Designing a minibinder against a bacterial HigA family addiction module antidote protein

Target sequence: MSRPPTHPGEYIEETLEELNMSARELSLVLGVPTNRITEIVRGRRGITADTALRIGRWLGTGPDVWMNLQKTWELRTAEQDHGADIERSVRPREVAEADSPVYGT

Starting binder: EDYEEELEKLIEKLKKYIKRLKERLERAKEEDKEEKEKLKKNLQRVKKLLIGLRIILASEGDEDSEGEYQAIVEKYGKRFEEVIEEDEE

Every structure and every change in binding described here is a computer prediction, with no laboratory measurement behind it.

In round 1, what follows from swapping the binder's E to D at position 68?

Result: The swap is expected to reduce affinity. On helix 3, the shorter acid still sits near the target's D64, so the like charges remain. The binder's Y69 also loses its hold on target V65 and N68, and its I72 leaves target T61, suggesting a loosened helix.

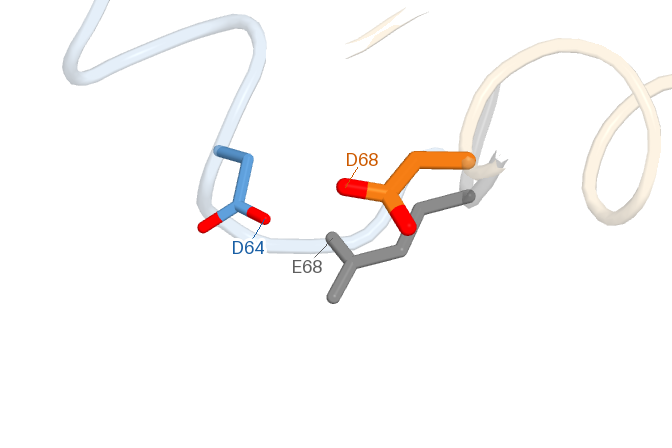
E to D at position 68 beside target D64, with the old side chain gray, the new one orange and target residues blue. Dashes in these pictures mark polar contacts in a single prediction; the text follows the consensus of the predictions, so the two can differ.

Round 2 pairs A to R at position 58 with G to S at position 61. How does the binder fare?

Result: It is expected to be a weaker binder. On helix 2, R58 keeps alanine's contact with target Y11 and adds a salt bridge to target E14. The neighboring loop, however, gives up S59's packing against target V65 and L69, which may outweigh that gain. Either swap could be responsible.

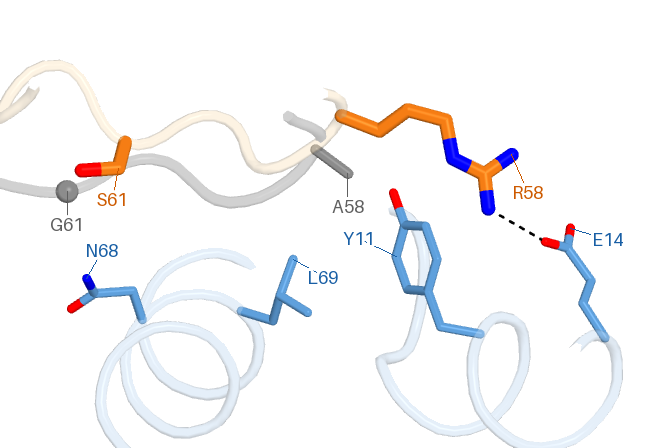
A to R at position 58 and G to S at position 61, with target Y11, E14, N68 and L69.

What happens in round 3, with K to E at position 48 and G to A at position 52?

Result: Affinity is expected to fall sharply. The binder's K48 lies against target W58 and L59 and hydrogen-bonds to the W58 backbone. Glutamate, shorter and unable to donate that bond, only grazes target L19, and A52 adds little contact. Losing lysine is the likelier cause, though it is not tested alone.

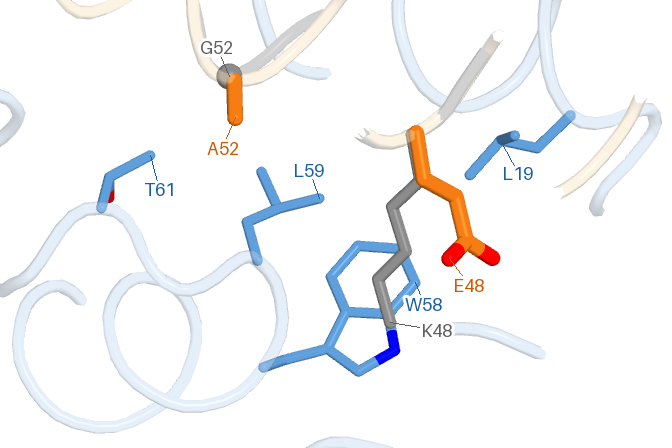
K to E at position 48 and G to A at position 52, with target L19, W58, L59 and T61.

Round 4 tries I to V at position 55 and E to R at position 60. What is the effect?

Result: The pair is expected to reduce affinity. Valine reaches the same hydrophobic target residues as isoleucine: Y11, V65 and W66. In the binder's loop, charge reversal removes E60's salt bridge with target R76, a plausible source of the decline.

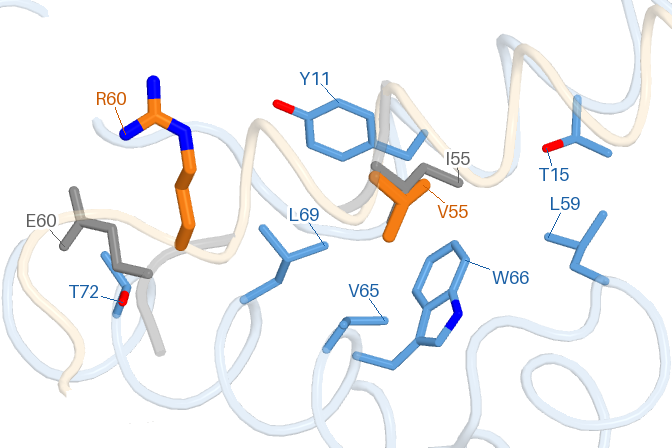
I to V at position 55 and E to R at position 60, with target residues including Y11, V65 and W66.

How does round 5 go, with S to N at position 59 and G to T at position 61?

Result: Predicted affinity is about the same, and the starting design remains the running best. The binder's N59 still touches target V65 but lacks serine's backbone hydrogen bond there and its contact with target L69. Binder T61 finds no lasting partner. New packing by binder K48 and Y76 may compensate.

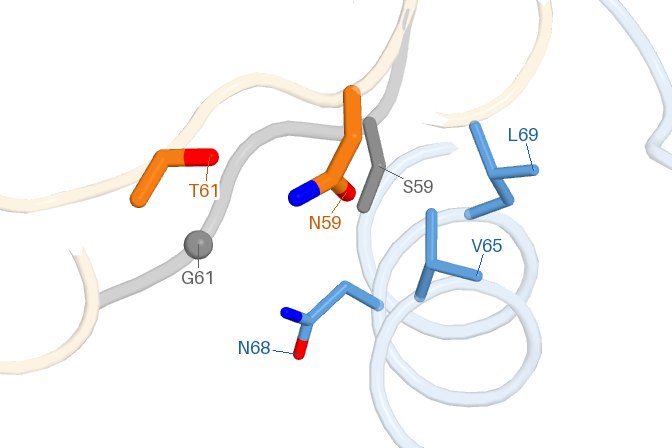
S to N at position 59 and G to T at position 61, with target V65, N68 and L69.

What comes of round 6, K to L at position 48 with E to G at position 60?

Result: A weaker binder is expected. Leucine rests against target L19 but replaces neither lysine's hydrogen bond nor its packing on target W58 and L59. Glycine forfeits the salt bridge to target R76. Both losses could matter.

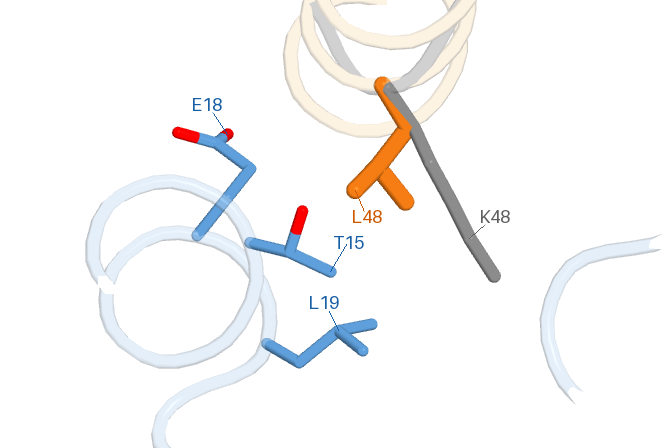
K to L at position 48 near target T15, E18 and L19, with the old binder laid onto the new pose.

Round 7 makes S to T at position 65 and Y to H at position 69. What does this do?

Result: These helix 3 swaps are expected to reduce affinity. Both original side chains hydrogen-bond to target N68, and the tyrosine also covers target V65. Neither replacement keeps a steady contact; histidine may simply be too short.

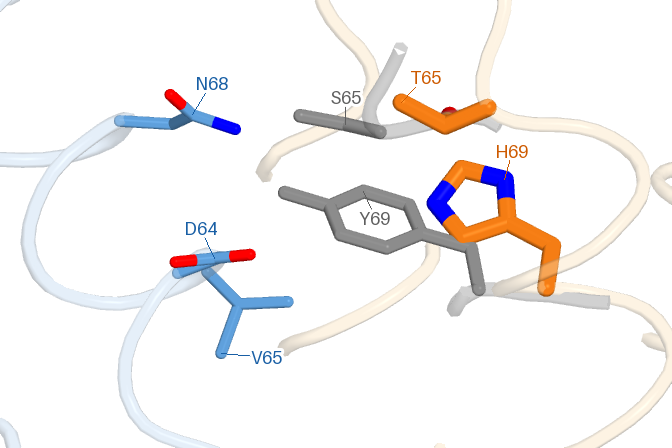
S to T at position 65 and Y to H at position 69, with target D64, V65 and N68.

In round 8, what is the outcome of I to K at position 56 plus A to G at position 58?

Result: This design is expected to bind more weakly. The binder's K56 gains packing against target V65, but G58 scarcely reaches target Y11, and E60's salt bridge to target R76 disappears. Glycine's flexibility may also unsettle the end of helix 2.

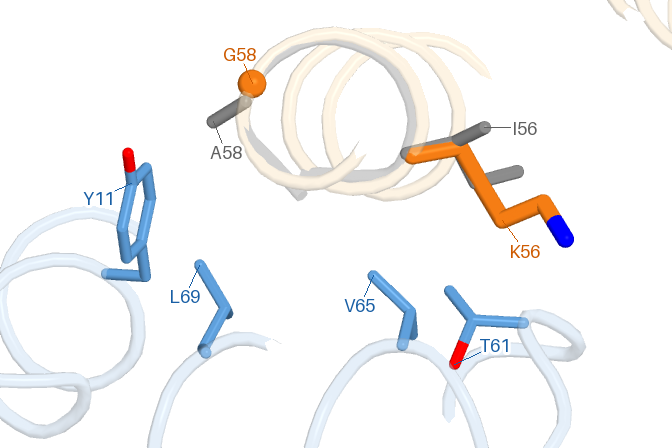
I to K at position 56 and A to G at position 58, with target Y11, T61, V65 and L69.

Round 9 tests A to V at position 58 alone. What changes?

Result: Affinity is expected to stay much the same, so the swap is not kept. Valine meets target Y11 as alanine does, while binder I55 loses contact with that ring. A little extra bulk seems tolerated without benefit.

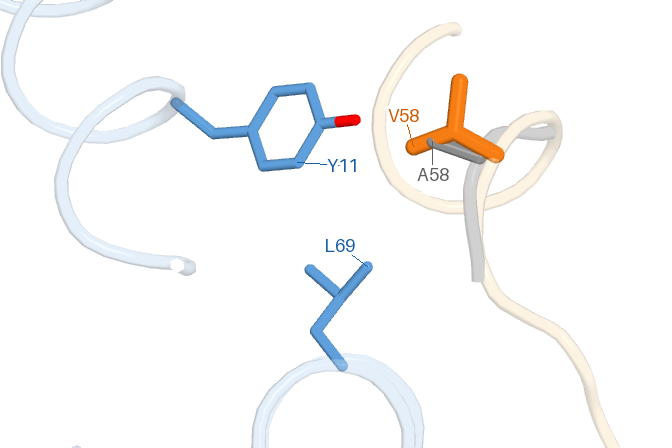
A to V at position 58, with target Y11 and L69.

What about G to K at position 61, in round 10?

Result: The swap is expected to enhance affinity, and this design becomes the running best. Like glycine, the loop lysine only brushes target N68, so direct contact does not explain the gain. Elsewhere, binder K48, I51 and I56 gain packing on target L19, E14 and T61 respectively, while other contacts lapse. Lysine may act indirectly by restricting the loop.

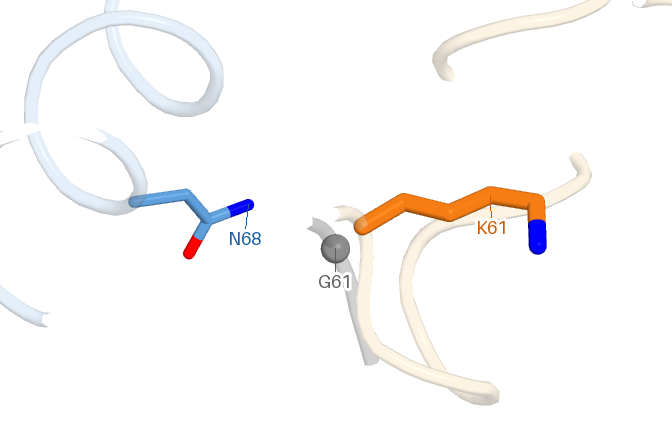
G to K at position 61, with target N68.

Round 11 adds A to M at position 58 to the K61 design. How does it compare?

Result: It is expected to be a much weaker binder. Methionine still contacts target Y11, but binder S59 loses its hydrogen bond to the target's V65 backbone, and binder I56 leaves target T61. The long side chain may displace the end of helix 2.

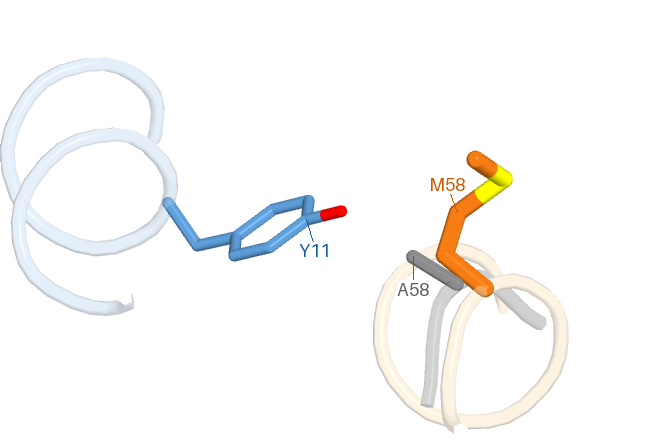
A to M at position 58, with target Y11.

What does round 12 yield, with I to L at position 55 and Y to T at position 76?

Result: Reduced affinity is expected. Leucine retains contact with target Y11 and W66. On helix 3, however, the small threonine loses tyrosine's hydrogen bond to the target's L59 backbone and its packing against target G60 and T61.

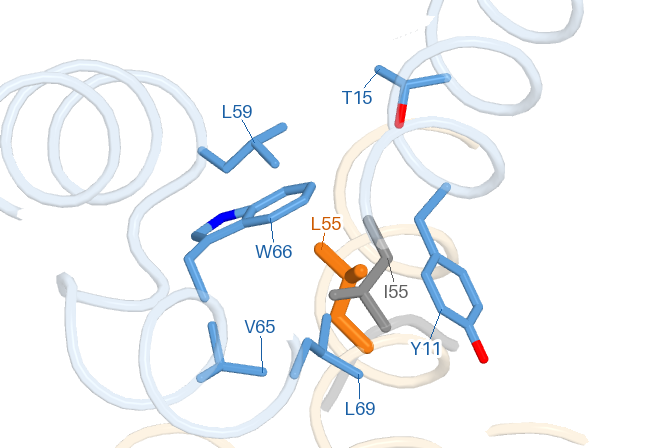
I to L at position 55, with target residues including Y11, V65 and W66.

Round 13 makes only I to L at position 55. What happens?

Result: This too is expected to be a weaker binder than the running best, so round 12 cannot be blamed on threonine alone. Leucine keeps isoleucine's partners, yet binder I51 shifts its packing, and binder I56 and Y76 leave target T61. Side-chain shape appears to matter beyond hydrophobicity.

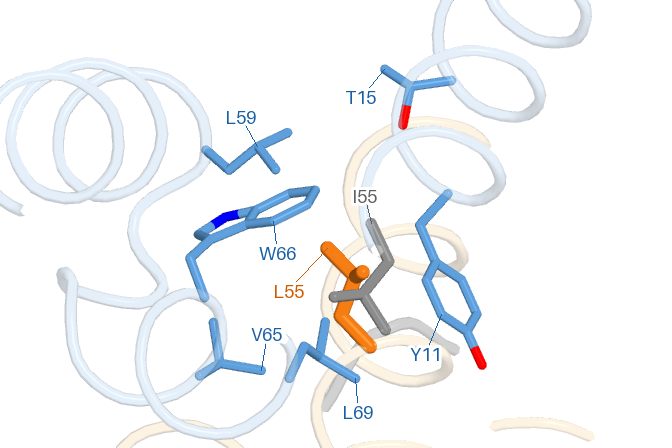
I to L at position 55 alone, with target residues including Y11, V65 and W66.

In round 14, how do I to L at position 51 and Y to H at position 69 fare?

Result: They are expected to reduce affinity greatly. Leucine extends isoleucine's contacts with target E14 and T15 to E18 and L19. Histidine again loses target V65 and N68, and binder I72 and Y76 slip off target T61. The parallel with round 7 points toward histidine, although neither round isolates it.

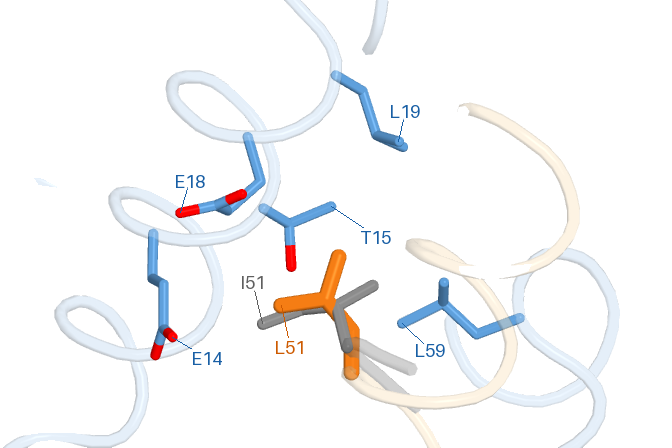
I to L at position 51, with target E14, T15, E18, L19 and L59.

Round 15 combines E to H at position 1 with Q to F at position 44. What follows?

Result: A stronger binder is expected, and both swaps join K61 in the running best. On helix 2, glutamine's hydrogen bond to the target's L19 backbone gives way to an aromatic ring against hydrophobic L19 and M21. Binder E60 and Y69 gain backbone-mediated hydrogen bonds with target N68 and V65 respectively. Position 1 has no steady contact either way, making phenylalanine the likelier contributor, though this is unproven.

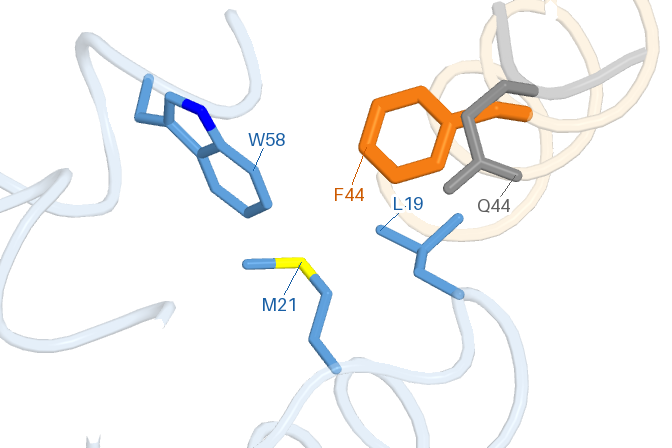
Q to F at position 44, with target L19, M21 and W58.

What results in round 16 from S to D at position 59 and E to A at position 81?

Result: The swaps are expected to reduce affinity and are dropped. Aspartate hydrogen-bonds to target N68 but loses serine's bond to the target's V65 backbone and its contact with L69. The new bonds from binder E60 and Y69 vanish too. Position 81 stays clear of the target, so the loop swap is the more plausible cause.

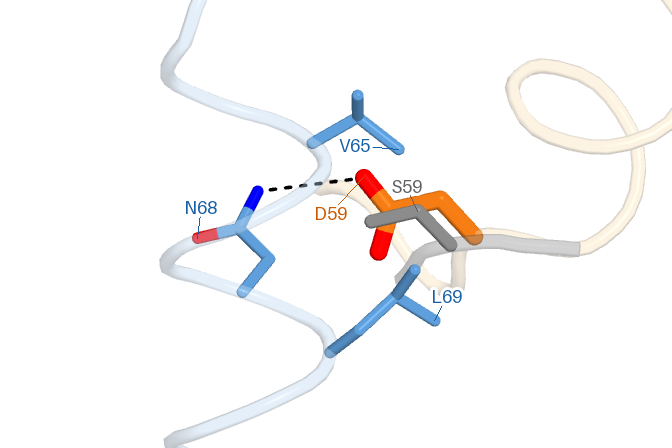
S to D at position 59, with target V65, N68 and L69.

The overall best is the round 15 design, carrying H1, F44 and K61. It is expected to be a stronger binder than the starting design, and its modelled interface is confident.

Final binder: HDYEEELEKLIEKLKKYIKRLKERLERAKEEDKEEKEKLKKNLFRVKKLLIGLRIILASEKDEDSEGEYQAIVEKYGKRFEEVIEEDEE

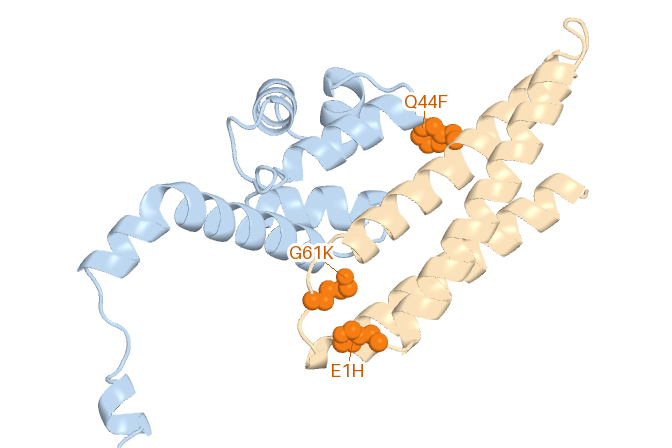
The final complex, with the target pale blue, the binder pale orange and side chains that differ from the start as orange spheres.

For this target, the predictions favor a hydrophobic face on binder helix 2: phenylalanine at 44 against target L19 and M21, isoleucine at 51 against T15 and E18, and isoleucine at 55 against Y11, V65 and W66. Position 48 appears to suit lysine, which combines packing with a hydrogen bond to the target's W58 backbone. Position 58 favors a small side chain beside target Y11, either alanine or valine.

In the binder's loop, the predictions favor a small polar residue at 59, an acid at 60 facing target R76, and lysine at 61. On helix 3, they favor keeping tyrosine at 69 to reach target V65, and the modelled interface uses another at 76 to reach target L59 through T61. They argue against leucine at 55, methionine at 58 and aspartate at 68 and, less certainly because those swaps come in pairs, against histidine at 69, aspartate at 59 or giving up K48 or E60.